# Nanobody side chains at a thioredoxin interface

The target is thioredoxin from Paenibacillus: MPIVELTDATFEEHIRKHPIVLVEFWAPWCKPCTAMTPVMEQLAAEAGGRASIAACNADVNFVAAVRYQLQGIPSLMVFKEGREFARKVGTQPLSVLLGMIESAHEADF

The starting binder is a nanobody, numbered sequentially along its chain: QLQLVESGGGLVQAGGSMRLSCAASRNVDIGVAGWHRQAPGKQRELVAKIYGTDTNYADSVKGRFTISRDNTKNTVYLQMNSLKVEDTAVYYCAALIKSDIRWYWGQGTQVTVSS

Computed backbone of the complex, before any changes:
Amino acid sequence: MPIVELTDATFEEHIRKHPIVLVEFWAPWCKPCTAMTPVMEQLAAEAGGRASIAACNADVNFVAAVRYQLQGIPSLMVFKEGREFARKVGTQPLSVLLGMIESAHEADF
Amino acid sequence: QLQLVESGGGLVQAGGSMRLSCAASRNVDIGVAGWHRQAPGKQRELVAKIYGTDTNYADSVKGRFTISRDNTKNTVYLQMNSLKVEDTAVYYCAALIKSDIRWYWGQGTQVTVSS
């Protein structure tokens, strides 16, 4: 499944609409974010049926950055039923991201 | 670590003007920067952002507020004109610092507009 691009206009509806969403916050000039490209593609292939896999350019989507008080980029956040469930700052291996999704499935809200 | 220091807030009469400043504590390469505000009991809302030369404003402040930056002072400014009581809030600056690859957040400055 393709990675969904989120913007300030689409972010909140998307996380409400999907039970579990993993979002990468990134920027074009962010060199560590480039390392996440193949990881995010692989995550979308392996987990796209179990979670919506999305990306949000933090350089232009200021409202989302403010709402979730981003710190470093890349940031990897999992939302469950429209609420932030977990976040990791910095590059992450595929296994960590898969684990975050599985933890969200197992969590009891 | 880097700090964003807000200044310029306070009490102002409706119809008045005020300028907020947000200064980085060291020389930095700023990406997107801007201001958001929070009134008591309300959610934080965007006020204005600046990215390079591109500016964007909340509808509620368009035509009254102007965001600008002075890279020689590592400072972002918010000029607020024709202030209304509903502009009363804590104003927070935020900036994405490219060299650190991270966001920084100011501590907030109170703006109170009296009728």

All structures and binding outcomes here are predictions from modeling, and none is a measurement.

## CDR3 and the target loops around W29 and I73

Step 1. Binder R102, in CDR3, only grazes target Q71 and G72. What does the aromatic replacement R102Y do?

Result: Predicted binding is about the same, and R102 stays. The tyrosine lies more fully against both target residues, but the added contact brings no clear benefit.

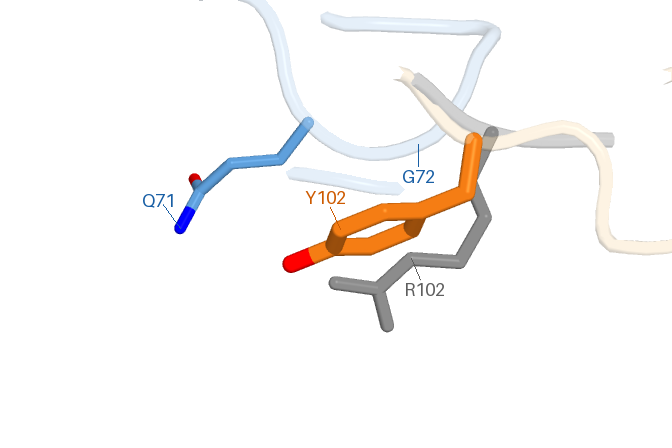
R102Y beside target Q71 and G72, with the old side chain in gray, the new one in orange and target residues in blue. Dashes in these pictures mark polar contacts in a single prediction; the text goes by what most predictions agree on, which may be fewer bonds.

Step 2. Binder L96, also in CDR3, rests against the hydrophobic side chains of target W29 and I73. How does the larger side chain of L96F fare?

Result: L96F is predicted to impair binding and is set aside. The variant cannot be placed reliably on the target, so its contacts are unknown. A rigid ring may fit poorly in the space that leucine fills.

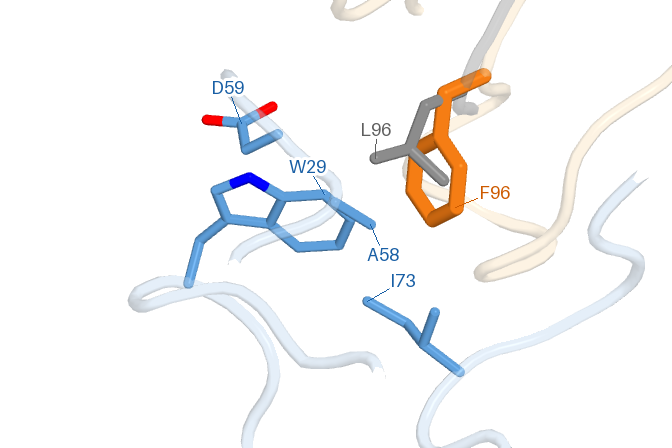
L96F with target W29, A58, D59 and I73.

Step 3. What if L96T instead swaps that leucine, lying against target W29 and I73, for something smaller and more polar?

Result: This replacement is also predicted to impair binding, so L96 remains. There is again no trustworthy model of the complex. Taken together, the two variants suggest that the site favors leucine's shape as well as its hydrophobicity.

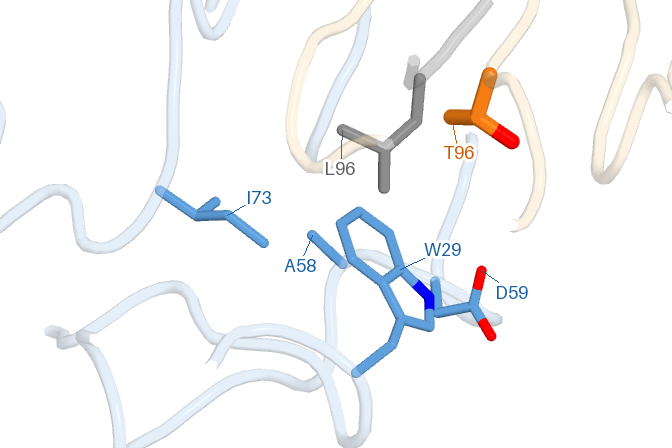
L96T with target W29, A58, D59 and I73.

Step 4. Binder I101 contacts target W29, C30, P32 and I73, and its backbone hydrogen-bonds to that of I73. What follows when I101N puts a polar amide at this CDR3 position?

Result: I101N is predicted to improve binding, and the variant becomes the running best. Asparagine keeps the backbone bond and the contact with target I73 but gives up the others, while binder L46 loses touch with target V63. These changes do not explain the gain.

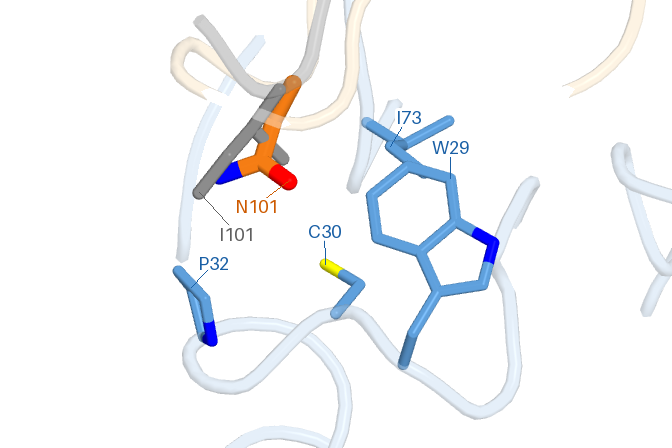
I101N among target W29, C30, P32 and I73.

## The aromatic side chains of target F62 and W29

Step 5. Binder G34, in CDR1, has no side chain and makes only faint contact with target F62. How does the interface respond to G34I?

Result: The replacement is predicted to impair binding, and glycine stays. Isoleucine does reach target F62, but binder W103 loses its own contact with that ring. Binder K49 also loses a salt bridge to target D8 and a hydrogen bond to the backbone of target V60. The added bulk probably disturbs how its neighbors sit.

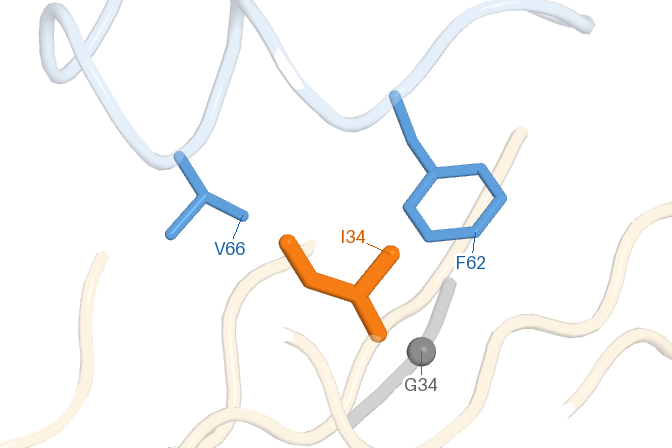
G34I near target F62 and V66.

Step 6. In CDR3, binder K98 lies against target W29. What happens when K98W offers that tryptophan an aromatic partner?

Result: K98W is predicted to impair binding severely and is dropped. No dependable bound arrangement emerges. Lysine has a slim, flexible carbon chain that can lie along a ring, and a bulky indole may be unable to take its place here.

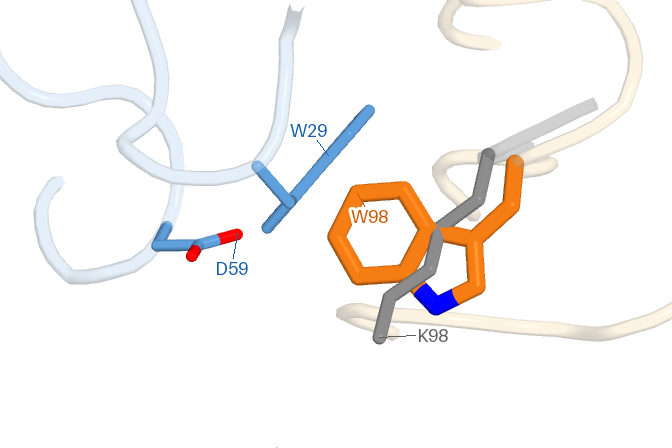
K98W with target W29 and D59.

Step 7. Binder W103, in CDR3, touches target F62, A65, L70 and Q71, and shares a backbone hydrogen bond with Q71. What is the effect of the smaller residue in W103T?

Result: Predicted binding falls sharply, so the running best keeps W103. The variant's position on the target is uncertain. Threonine is probably too short to cover the surface that the ring spans.

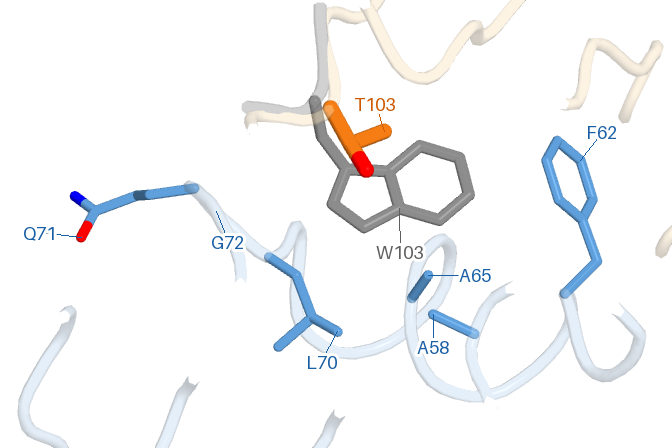
W103T with target A58, F62, A65, L70, Q71 and G72.

## CDR2 and target D59

Step 8. Binder Y51, in CDR2, sits against target D59 and hydrogen-bonds to it. How does Y51R compare?

Result: Y51R is predicted to improve binding greatly and joins I101N in the running best. Arginine contacts target D59 and V60, and although the tyrosine's hydrogen bond is gone, binder V32 gains a backbone hydrogen bond to D59. A positive charge beside the acidic D59 is a plausible reason, though this step's model shows no salt bridge between them.

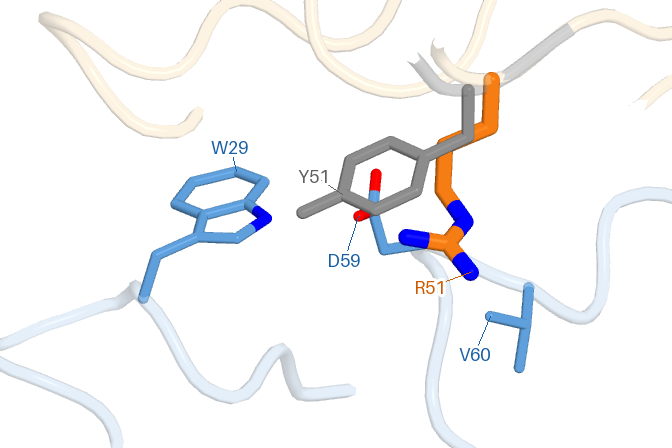
Y51R near target W29, D59 and V60.

Step 9. Binder R51 now lies against target D59 and V60. What does the shorter, uncharged side chain of R51L do there?

Result: Leucine is predicted to impair binding, and R51 is retained. Contact with target D59 survives, but that with V60 goes, as does the salt bridge from binder K49 to target D8. Binder A94 gains contact with target F62. The likely lesson is that this acidic region suits a long, positive side chain better than a purely hydrophobic one.

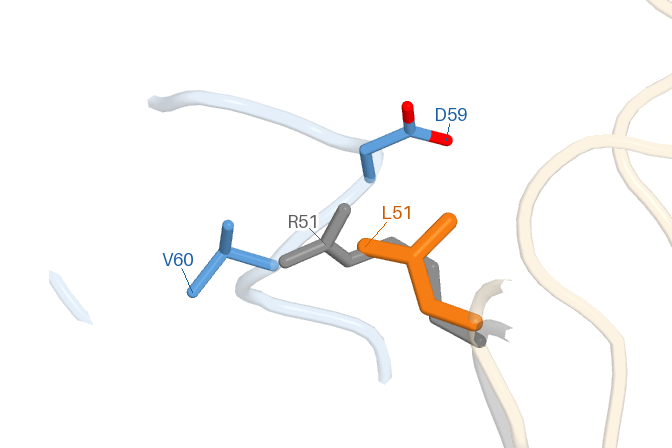
R51L beside target D59 and V60.

## CDR3 along target W29 and Q71 to I73

Step 10. Binder N101 touches target I73, and their backbones share a hydrogen bond. What comes of N101S, which is still polar but shorter?

Result: N101S is predicted to impair binding, so asparagine stays. Serine makes the same contact and the same backbone bond, which leaves the difference unexplained. Polarity alone does not seem to be what this position favors.

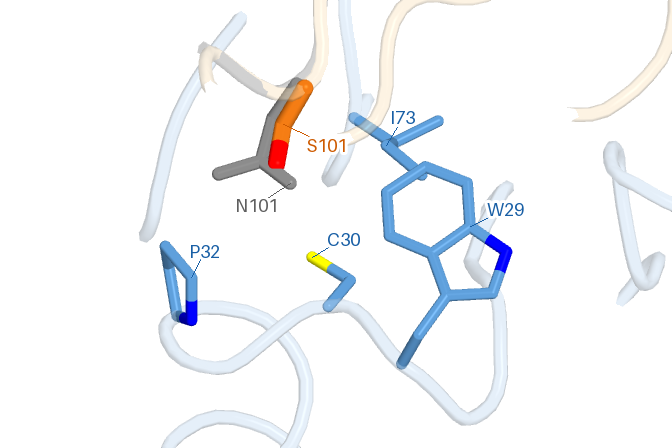
N101S among target W29, C30, P32 and I73.

Step 11. Binder R102 still just brushes target Q71 and G72. How does R102K, an exchange of one positive side chain for another, turn out?

Result: Binding is predicted to be essentially unchanged, and the running best keeps arginine. Lysine makes the same glancing contacts, suggesting that arginine's guanidinium group has no special role here.

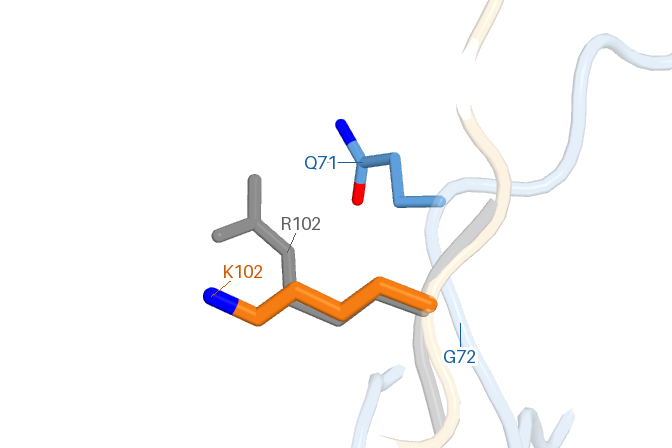
R102K beside target Q71 and G72.

Step 12. Binder K98 rests on target W29. What happens with K98Y, whose ring is smaller than tryptophan's and carries a hydroxyl?

Result: K98Y is predicted to impair binding heavily, and lysine remains. The modeled complex is too uncertain to read contacts from. With both aromatic replacements faring badly, the position may depend on lysine's flexibility, its charge or both.

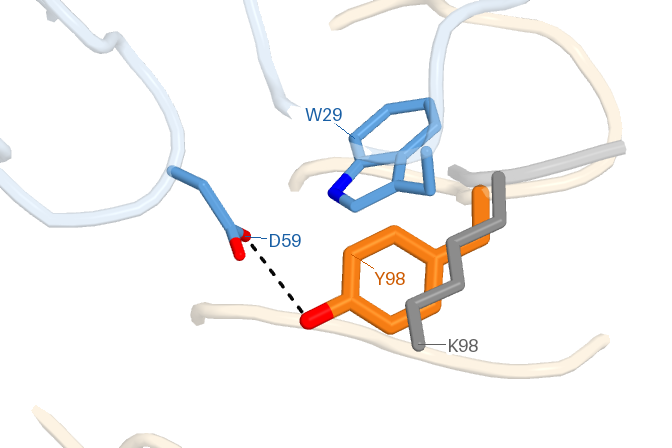
K98Y with target W29 and D59.

Step 13. Binder W103 spans target F62, A65, L70 and Q71, with its backbone bonded to that of Q71. What does W103Y change by putting a single ring in place of the fused pair?

Result: Tyrosine is predicted to improve binding, and W103Y is carried forward with I101N and Y51R. It preserves those contacts and the backbone bond, and also reaches target G72. Elsewhere, binder A94 meets target F62 and binder N101 meets target C30, while binder V32 loses its backbone hydrogen bond to target D59. The smaller ring may let CDR3 settle closer while still covering the patch.

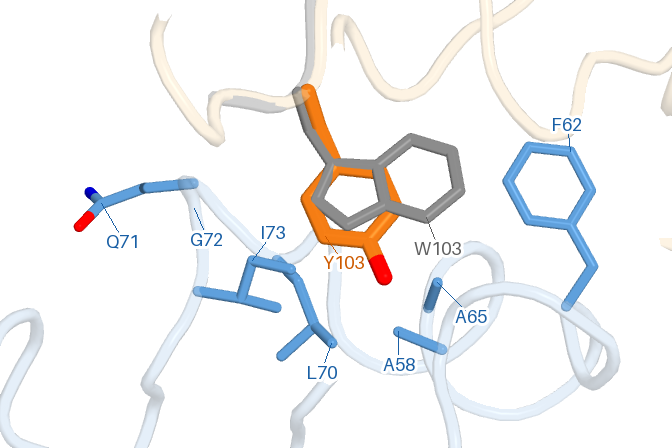
W103Y with target A58, F62, A65, L70, Q71, G72 and I73.

Step 14. With tyrosine now next to it, binder R102 continues to skim target Q71 and G72. What does R102K do in this setting?

Result: Once more there is no clear change in predicted binding, and R102 stays. Lysine remains at the fringe of the same target residues. Since arginine, lysine and tyrosine fare similarly, this side chain probably contributes little.

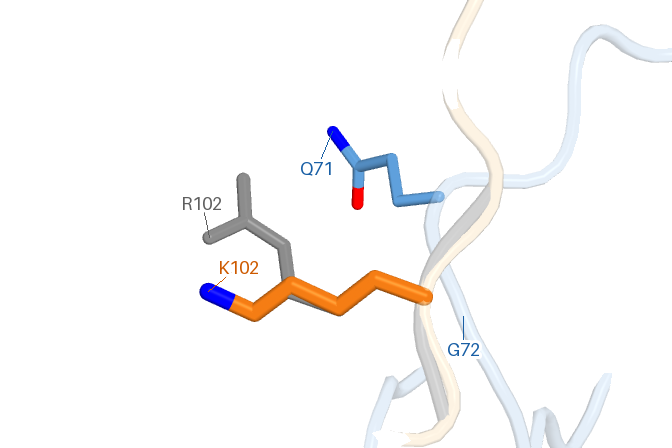
R102K near target Q71 and G72.

## CDR1 and CDR3 around target F62 and W29

Step 15. Binder G34 is only just in contact with target F62. How does G34M fare, given that methionine is unbranched and more flexible than isoleucine?

Result: G34M is predicted to impair binding and is not kept. Methionine lies against target F62, but binder A94 and Y103 both lose that ring, and binder L46 loses a contact with target V63 that is present again in the running best. As with isoleucine, a large side chain here seems to take up room that other contacts depend on.

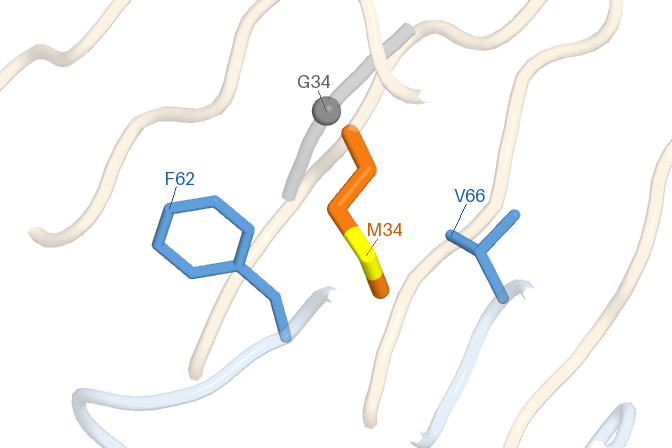
G34M near target F62 and V66.

Step 16. Binder I97, in CDR3, has only marginal contact with target W29. What follows when I97V trims it by a methyl group?

Result: The replacement is predicted to leave binding about level, so I97 is retained. Valine is just as peripheral to target W29, and the missing methyl presumably does little at the interface.

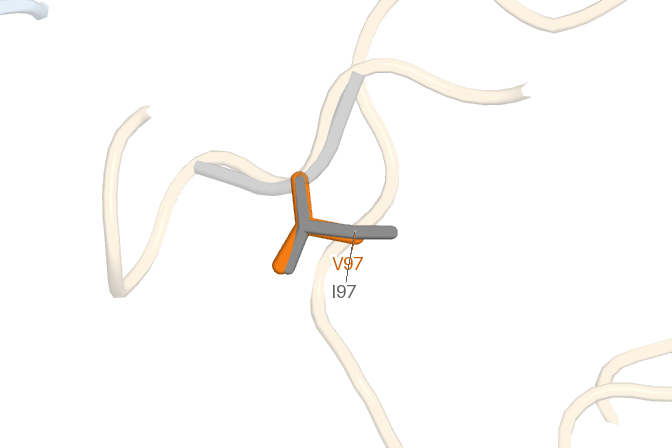
Close-up of I97V in the binder.

Step 17. Binder V32, in CDR1, nestles against target D59 and F62. What is the effect of enlarging it with V32F?

Result: Phenylalanine is predicted to impair binding, and valine stays. The ring keeps target F62 and reaches V60 and N61, but no longer touches D59. The compact valine may simply fit better between D59 and F62, so reaching farther need not be an advantage.

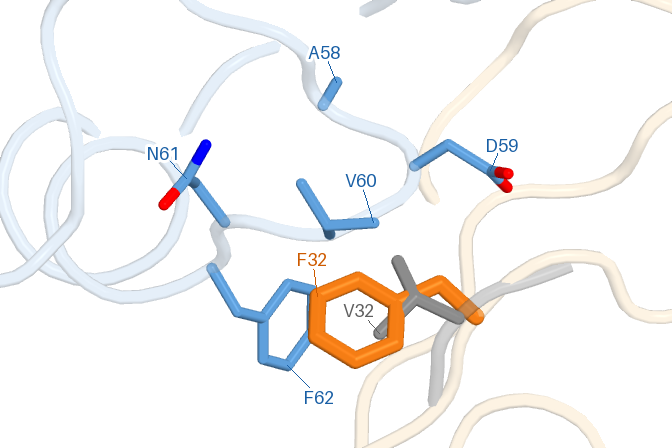
V32F with target A58, D59, V60, N61 and F62.

Step 18. Binder A95, early in CDR3, makes slight contact with target F62. What does the much larger side chain of A95Y do?

Result: Predicted binding hardly moves, and the running best keeps alanine. Tyrosine makes no consistent contact with the target. It probably points away from the interface, which would explain why its bulk is tolerated.

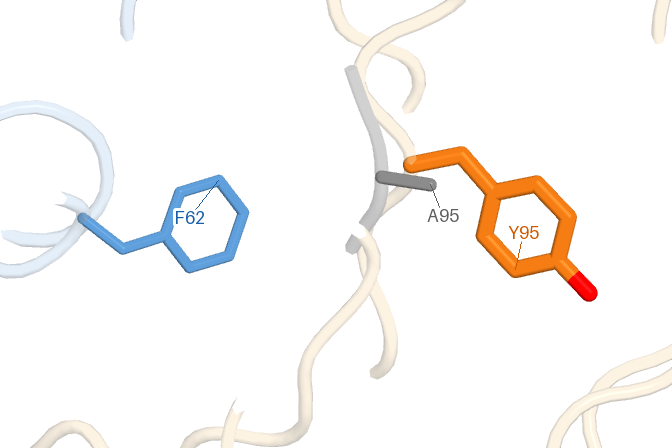
A95Y with target F62.

Step 19. Binder Y103 covers target F62, A65, L70, Q71 and G72 and holds the backbone bond to Q71. What happens when Y103S keeps a hydroxyl but removes the ring?

Result: Y103S is predicted to impair binding greatly, so tyrosine remains. Modeling gives no reliable placement for the variant. Its resemblance to the threonine result suggests that a small hydroxyl-bearing residue cannot stand in for a broad aromatic surface here.

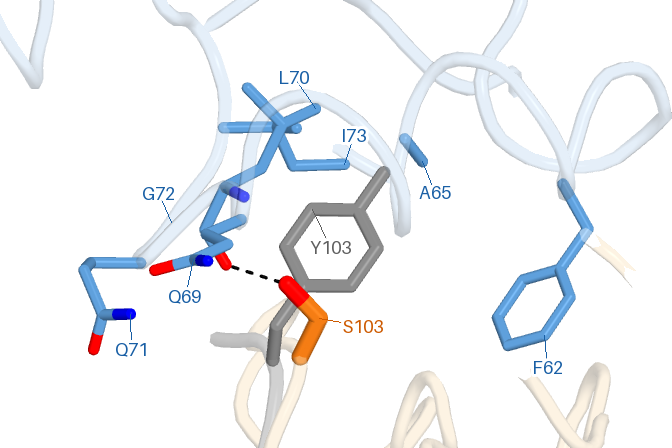
Y103S with target F62, A65, Q69, L70, Q71, G72 and I73.

## The whole interface

The overall best design carries Y51R, I101N and W103Y. It is predicted to bind far better than the start, and its interface is modeled with confidence.

Its sequence is: QLQLVESGGGLVQAGGSMRLSCAASRNVDIGVAGWHRQAPGKQRELVAKIRGTDTNYADSVKGRFTISRDNTKNTVYLQMNSLKVEDTAVYYCAALIKSDNRYYWGQGTQVTVSS

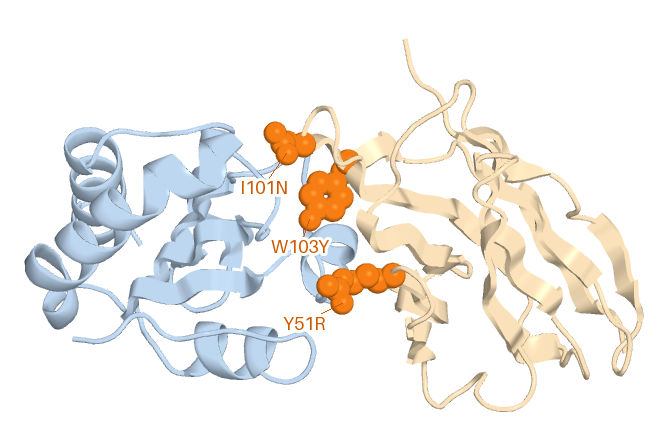
The final complex, with the target in pale blue, the binder in pale orange and the side chains that differ from the start as orange spheres.

On the patch formed by target F62, A65 and L70, the predictions favor an aromatic residue at binder position 103, with tyrosine ahead of tryptophan. Binder V32, L46, K49 and A94 also gather around target F62, and this crowded area favors keeping valine at 32 and glycine at 34. The framework extends the surface, though no step tests these residues: binder H36 meets target V66, binder R44 hydrogen-bonds to target Q69, and binder W105 lies on target A65, V66 and Q69 while bonding to the backbone of L70.

Near the target's acidic residues, the predictions favor long, positive side chains. Arginine is the best residue tried at binder position 51 and forms a salt bridge with target D59 in the final model. Binder K49 pairs with target D8 and hydrogen-bonds to the backbone of target V60.

Around target W29 and I73, the favored binder residues are leucine at 96, lysine at 98 and asparagine at 101. CDR3 also holds on through its backbone, with binder 101 bonded to target I73 and binder 103 to target Q71. Binder positions 95, 97 and 102 tolerate the replacements tried but gain nothing clear from them.

The predictions weigh most heavily against a small polar residue at binder position 103 and an aromatic ring at 98. They also disfavor added bulk at 32 or 34, phenylalanine or threonine at 96, leucine at 51 and serine at 101.